Scientist: The target is the bacterial WhiE protein I: MSVSEVETPGGGLRILFFARVAEGGEADFLAAYERIRHKVAQAPGHVLDQLCQSPVDPREWLITSEWETPAHYQTWANGHRFSELSDPIVETTVSREHRPYLVRRSTT

The starting minibinder is: GLEVFPFIVDDKEDFRFKYSLLQVLAIYYEENLPPGEEVVVRIVRAETGEVLGRLHAANGEAEITRSPSADRLPDAFERRRR

Predicted structure:
Amino acid sequence: MSVSEVETPGGGLRILFFARVAEGGEADFLAAYERIRHKVAQAPGHVLDQLCQSPVDPREWLITSEWETPAHYQTWANGHRFSELSDPIVETTVSREHRPYLVRRSTT
Amino acid sequence: GLEVFPFIVDDKEDFRFKYSLLQVLAIYYEENLPPGEEVVVRIVRAETGEVLGRLHAANGEAEITRSPSADRLPDAFERRRR
């Protein structure tokens, strides 16, 4: 069995998206996420996307995504109105926050 | 220099995210932009093209400017009320 460690030259980009889903909005939120994930899955430099839910507060959700570099994210995002991606999520949530990070170390 | 297409935003939430991303990019380009290369990244308002935020990186340094006009963007709910 081999253990793979990846060190990203120049630093990867990790984006955390925290959302509080509106009461009764879970199914629509999940549908919106599915559409967004399919749009981004083929983008050059996209590493992973994970949808997470808090077990102690089930309306609290986290989407985490990683890109090989911030430049890959810029290329994918270029020229797009961000609202075209975000509006379906905004419609199903009562609060939202993005936090971007540089990835300094990774182990896989 | 390298010219990067702008981030295009419609509301304060989108701007807040893209501005935080300029802060991350500033550090990234300070660490990784080759000598002699230059990058400009802008955040623009979708309807007008008005520059709301700007990153300039060169020679191991980066600076960001923020326009007060960003404060006049609508909230996401305001933009979507119909």

Colleague: All the structures and changes in binding here come from computation, not measurement.

Scientist: What does D10→K + L21→V do to the binder? Its loop residue D10 forms a salt bridge with target R81 and a hydrogen bond to S83, while L21, in the first helix, rests against target L13 and Y73.

Colleague: Predicted binding is reduced. K10 only grazes target D87, V21 lies against P100 instead, and the binder shifts, losing the backbone hydrogen bond from its I8 to target F82. Charge reversal beside an arginine and a shorter hydrophobic side chain could each contribute.

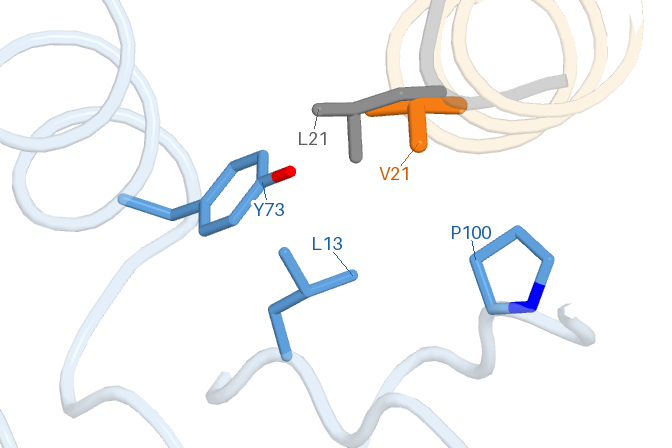
L21→V with target L13, Y73 and P100; the old side chain is gray, the new one orange and the target's residues blue. These views use one predicted model apiece and draw its polar contacts as dashes; some don't hold up in repeat predictions, and the text doesn't count them.

Scientist: What about A76→V? This alanine in the third helix scarcely reaches target V90.

Colleague: Predicted binding is essentially unchanged, so the starting design remains the parent. Valine packs against target V90, but binder R80 loses contact with target D87, perhaps an even trade.

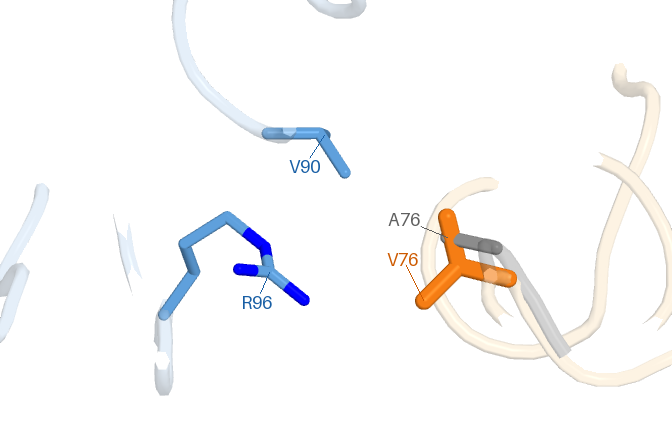
A76→V with target V90 and R96.

Scientist: In the first helix, D14 lies against target F82 and S20 against P100. How does D14→K + S20→W fare?

Colleague: It is predicted to diminish binding. K14 makes a salt bridge with target D87 and W20 covers R99 and P100, but the binder moves and its I8 loses the backbone bond. The new contacts seem to come at the expense of the original fit.

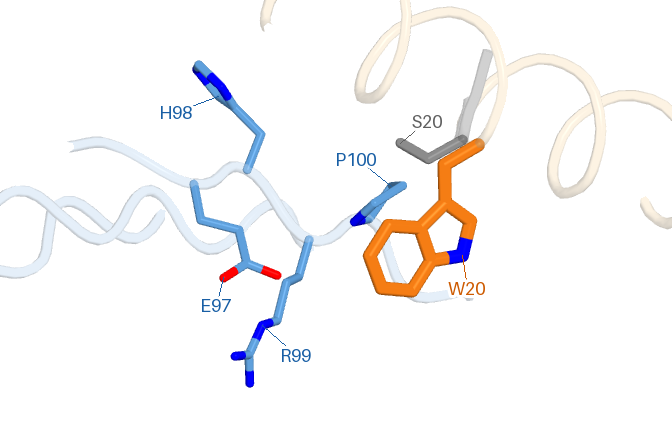
S20→W with target E97, H98, R99 and P100.

Scientist: And F17→A + I27→V, in the same helix? F17 sits among target I15, F82 and H98, and I27 touches target L102.

Colleague: Predicted affinity is lower. V27 still meets target L102, but A17 keeps only H98. Removing the ring probably leaves a hydrophobic gap, though the two mutations aren't separated here.

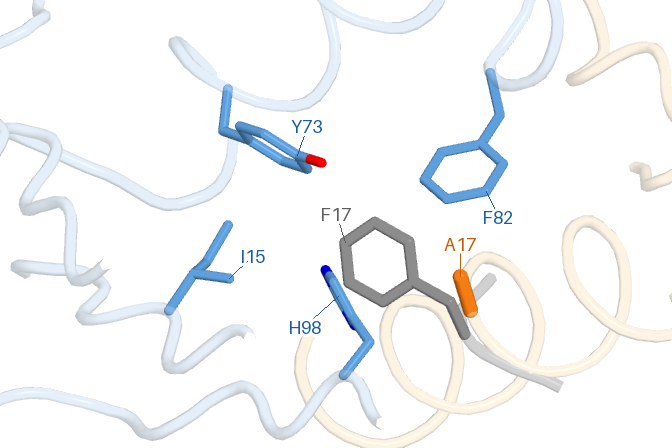
F17→A with target I15, Y73, F82 and H98.

Scientist: Suppose that contact with target L102 comes from a larger residue, with I27→W alone?

Colleague: That variant is far less likely to bind, by the model. Tryptophan still touches target L102, yet binder F7 loses target Y73 and binder I8 loses its backbone bond. Accommodating the bulky ring may disturb distant parts of the interface.

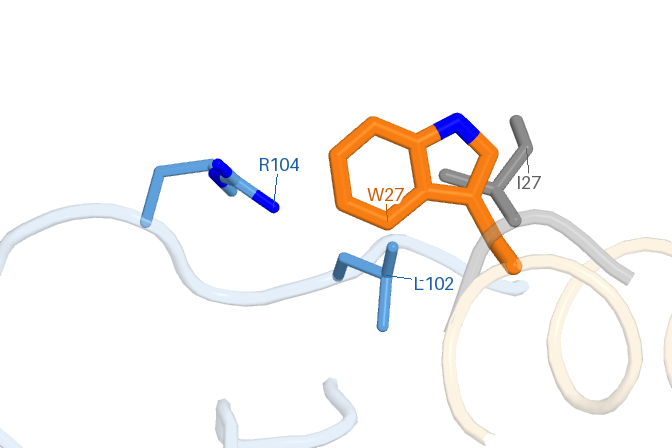
I27→W with target L102 and R104.

Scientist: How about F17→M + F77→Y? F17 has its hydrophobic cluster, while F77, in the third helix, has no consistent target contact.

Colleague: Predicted binding is greatly reduced. Methionine reaches the target's own F17, along with F82 and H98, but gives up I15. Y77 makes no stable contact. A flexible chain may fill this site less well than a ring, although the tyrosine could also matter.

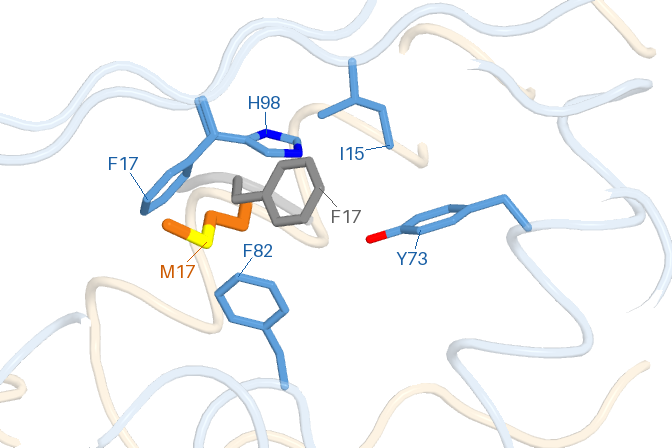
F17→M with target I15, F17, Y73, F82 and H98.

Scientist: What if F17→I alone changes the residue facing target I15, F82 and H98?

Colleague: It is predicted to destabilize the complex severely. Isoleucine keeps target F82 and H98 but misses I15, and binder I8 again loses its backbone bond. Hydrophobicity alone seems insufficient; the site probably needs phenylalanine's reach and flat shape.

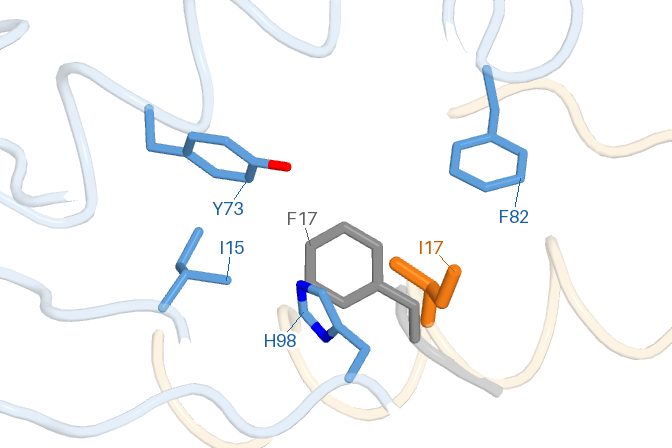
F17→I with target I15, Y73, F82 and H98.

Scientist: On the first strand, F7 nestles against target Y73, Q74 and A77. What happens with F7→M?

Colleague: Predicted affinity is much lower. Methionine finds no lasting contact, binder F5 loses target N78, and the backbone bond at binder I8 disappears. The ring likely anchors this strand against the target's helix.

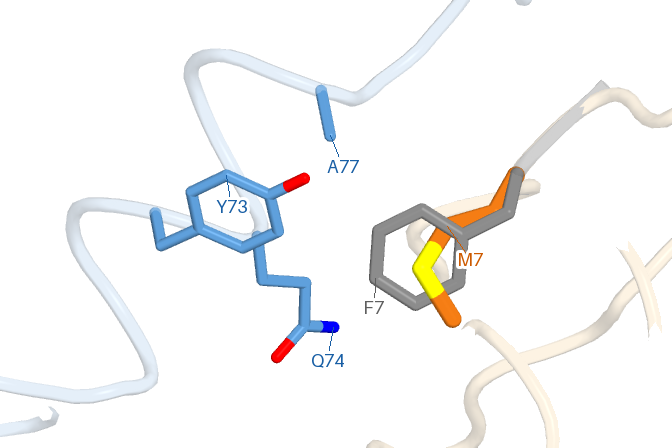
F7→M with target Y73, Q74 and A77.

Scientist: D14 and F17 both touch target F82, with F17 also meeting I15 and H98. What does D14→W + F17→T give?

Colleague: The model makes it less likely to bind. W14 lies against target E84, T17 retains only H98, and a shift brings binder R80 near the like charge of target R96. The tryptophan apparently cannot substitute for the lost ring.

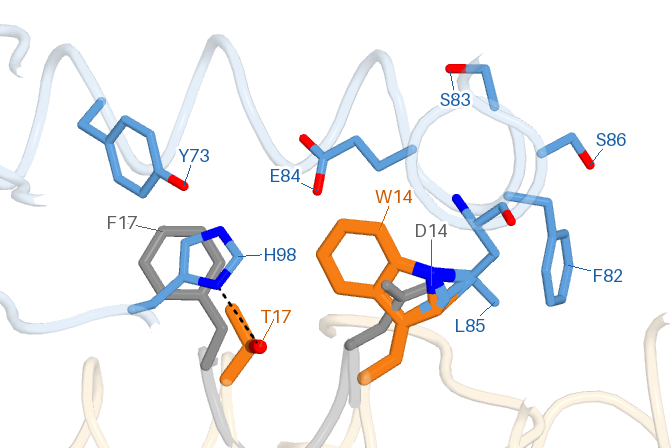
D14→W + F17→T with target Y73, F82, E84 and H98 among the surrounding residues.

Scientist: And Y28→L + A46→V? Y28, late in the first helix, rests on target P70, and loop residue A46 touches target R81.

Colleague: Predicted binding drops sharply. L28 contacts target T8, P70 and L102, while V46 loses its hold. The binder moves, its first strand making new backbone bonds as F7 leaves target Y73 and A77. Either mutation might drive that rearrangement.

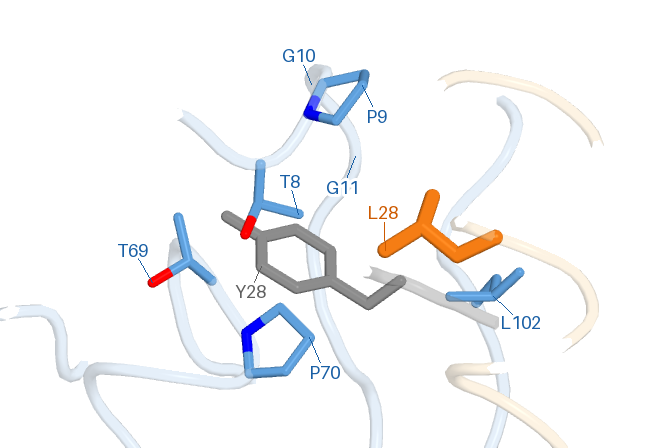
Y28→L with target T8, P70, L102 and nearby residues.

Scientist: What about D10→Q + S20→L? D10 engages target R81 and S83, and S20 touches P100.

Colleague: The pair is predicted to diminish binding. L20 keeps target P100, but Q10 trades the salt bridge and hydrogen bond for contact with F82, and the binder shifts. As with lysine at 10, losing the acid is a plausible cause, though neither replacement appears alone.

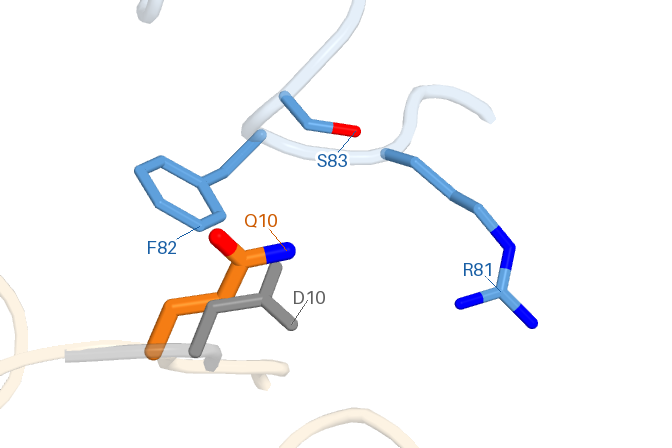
D10→Q with target R81, F82 and S83.

Scientist: In the third helix, A76 just brushes target V90 and F77 has no regular partner on the target. How does A76→V + F77→E do?

Colleague: Predicted binding is improved, and this variant becomes the parent. V76 packs against target V90, while E77 makes no persistent contact. Since A76→V alone is neutral, the gain points to the glutamate, by itself or together with valine. The contacts don't explain why.

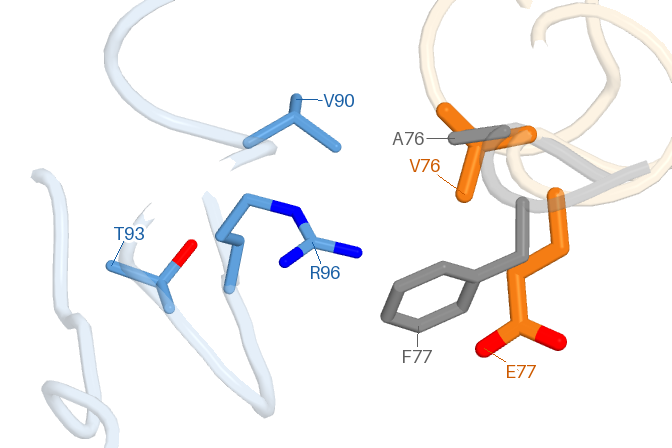
A76→V + F77→E with target V90, T93 and R96.

Scientist: In this parent, K18 in the first helix only skims target Y73 and F82, and V41 on the second strand hardly meets target Q74. What does K18→F + V41→T do?

Colleague: It is predicted to boost binding, and both mutations carry forward. F18 packs against target F82, and T41 hydrogen-bonds to Q74. Binder F5 and P6 gain backbone bonds to target N78 and G79, although binder F7 loses Y73 and F17 loses F82. A ring beside a ring and a hydroxyl beside an amide are both sensible matches, so the credit can't be divided.

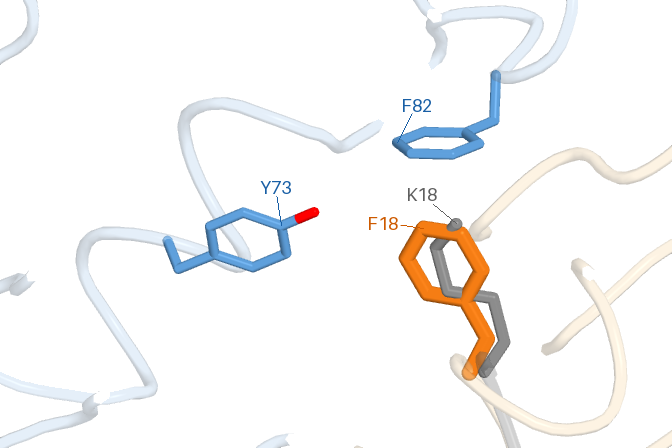
K18→F with target Y73 and F82.

Scientist: F17 now touches target I15, Y73, H98, R99 and P100, and Y28 touches target G11, T69 and P70. What about F17→A + Y28→M?

Colleague: Predicted affinity falls steeply. A17 keeps just target H98, M28 meets P70 and L102, and binder P6 loses its bond to target G79. Stripping both rings probably undermines the helix's seating, consistent with the other replacements at 17.

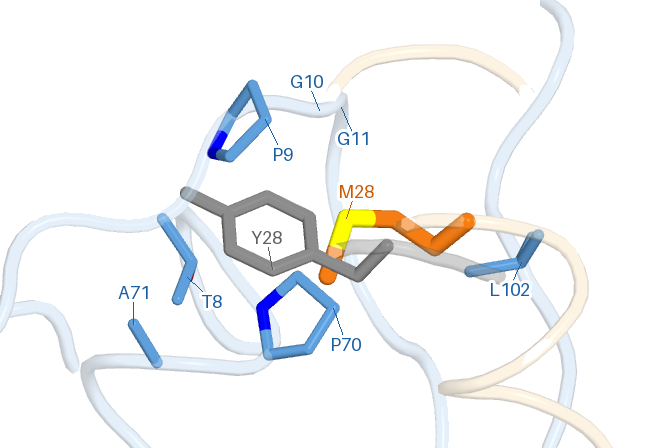
Y28→M with target G11, P70, L102 and nearby residues.

Scientist: P6, on the first strand, bonds backbone to backbone with target G79. What happens with P6→N?

Colleague: It is predicted to stabilize the complex, making this the new parent. N6 keeps the bond to target G79 and adds a backbone hydrogen bond to N78, while binder F5 exchanges its own bond to N78 for packing on Q74. Unlike proline, asparagine has a backbone NH to donate, which may let the strand sit better.

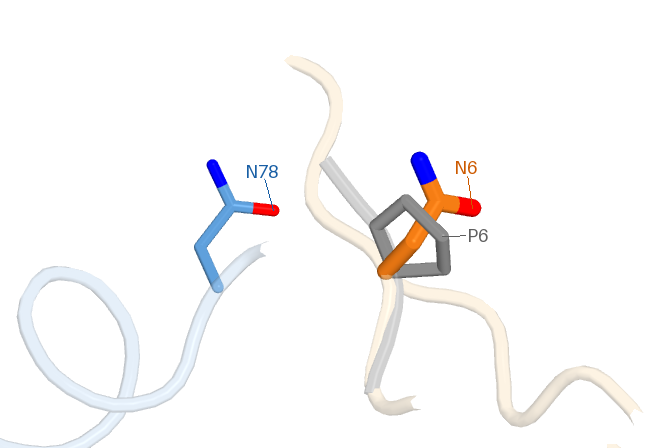
P6→N with target N78.

Scientist: And I8→Q + R80→Y? Besides its backbone bond to target F82, I8 lies along G79, H80 and R81. Binder R80, in the third helix, touches target E91.

Colleague: Predicted affinity is about the same, and the parent stays. Q8 preserves the backbone bond and hydrogen-bonds to the backbone of target G79. Y80 hydrogen-bonds to target D87 and packs against V90 and E91. Position 8 may matter more for its backbone than its side chain.

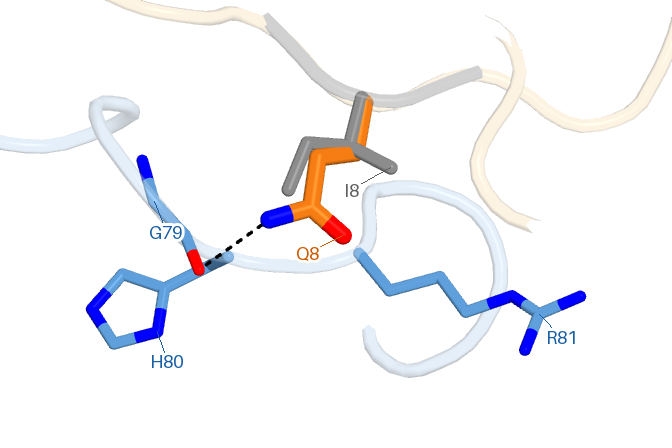
I8→Q with target G79, H80 and R81.

Scientist: What does F5→Y + E31→L do? F5, on the first strand, contacts target Q74 and N78, and E31, late in the first helix, forms a salt bridge with target R104.

Colleague: Predicted binding hardly changes, so neither is kept. Tyrosine makes the same contacts as phenylalanine, while L31 no longer engages the target. That salt bridge seems dispensable, unless the tyrosine offsets its loss.

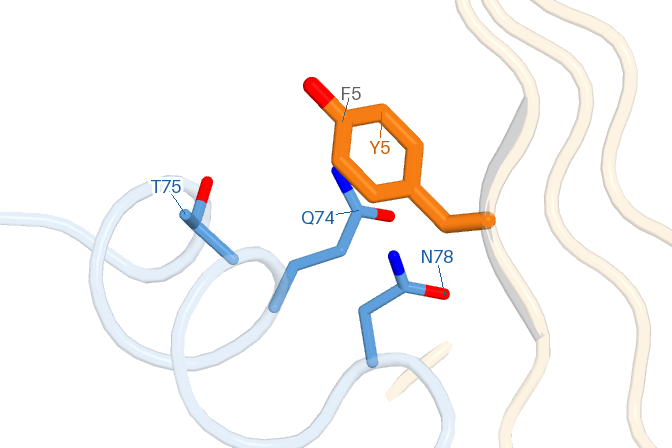
F5→Y with target Q74, T75 and N78.

Scientist: Nearby, N32 hydrogen-bonds to the backbone of target G10. How about N32→D?

Colleague: The model finds it about as likely to bind, and the parent stands. Aspartate loses that bond, and binder Y29 loses target A71. These contacts at the helix's end probably contribute little.

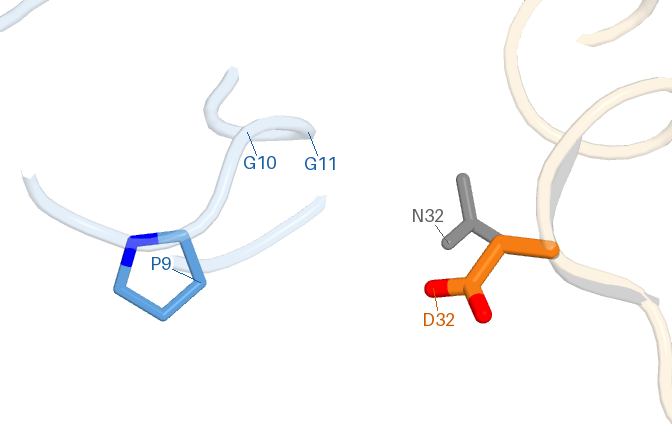
N32→D with target P9, G10 and G11.

Scientist: In the first helix, F18 rests on target F82, and L25 on target P70 and Q74. What about F18→W + L25→Y?

Colleague: Predicted binding is strongly reduced. W18 adds target Y73 and A77, and Y25 hydrogen-bonds to the backbone of P70 and Q74. However, binder F17 loses target R99 and P100, and binder V24 loses P70. The larger side chains may wedge the helix out of place.

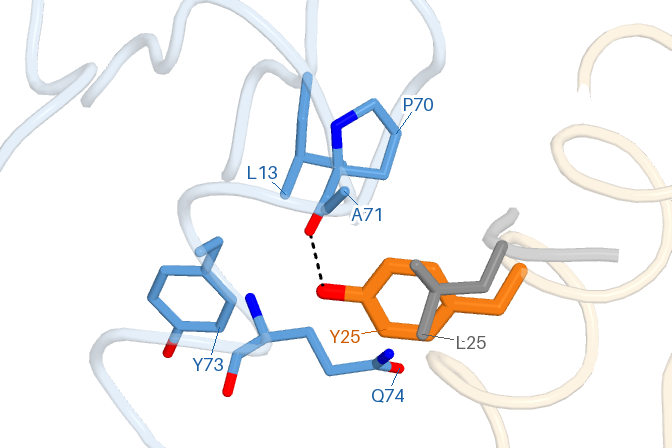
L25→Y with target L13, P70, A71, Y73 and Q74.

Scientist: Which design comes out best overall?

Colleague: The one carrying P6→N + K18→F + V41→T + A76→V + F77→E. Its predicted binding is greatly improved over the start, and its interface is modelled with confidence.

Its sequence is: GLEVFNFIVDDKEDFRFFYSLLQVLAIYYEENLPPGEEVVTRIVRAETGEVLGRLHAANGEAEITRSPSADRLPDVEERRRR

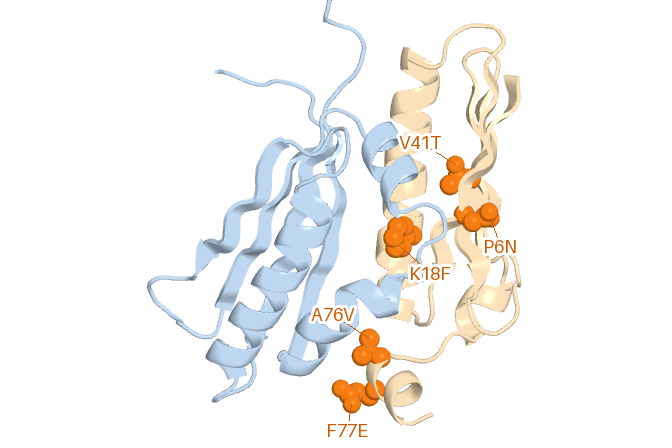
The whole final complex, with the target pale blue, the binder pale orange and the side chains that differ from the start as orange spheres.

Scientist: So what does this target want from a binder?

Colleague: The predictions favor a strand and a helix working together. On the binder's strand, phenylalanine at 7 packs against target Q74 and A77, while positions 6 and 8 make backbone bonds to target N78, G79 and F82. Asparagine suits position 6 better than proline. In the following loop, aspartate at 10 complements target R81 and S83.

On the binder's helix, they favor phenylalanine at 17, against target I15, Y73, H98 and P100, medium-sized hydrophobic residues at 21, 25 and 27, and tyrosine at 28 beside target P70. Phenylalanine at 18 with threonine at 41 is favored as a pair, as is valine at 76 with glutamate at 77. Several of these preferences rest on paired mutations, and the side chains at 5, 8, 31, 32 and 80 appear more forgiving.

The predictions argue against replacing the rings at 7 and 17, putting tryptophan at 27, or enlarging 18 and 25 together. Extra contacts offer little when they displace the binder's strand or unseat its helix.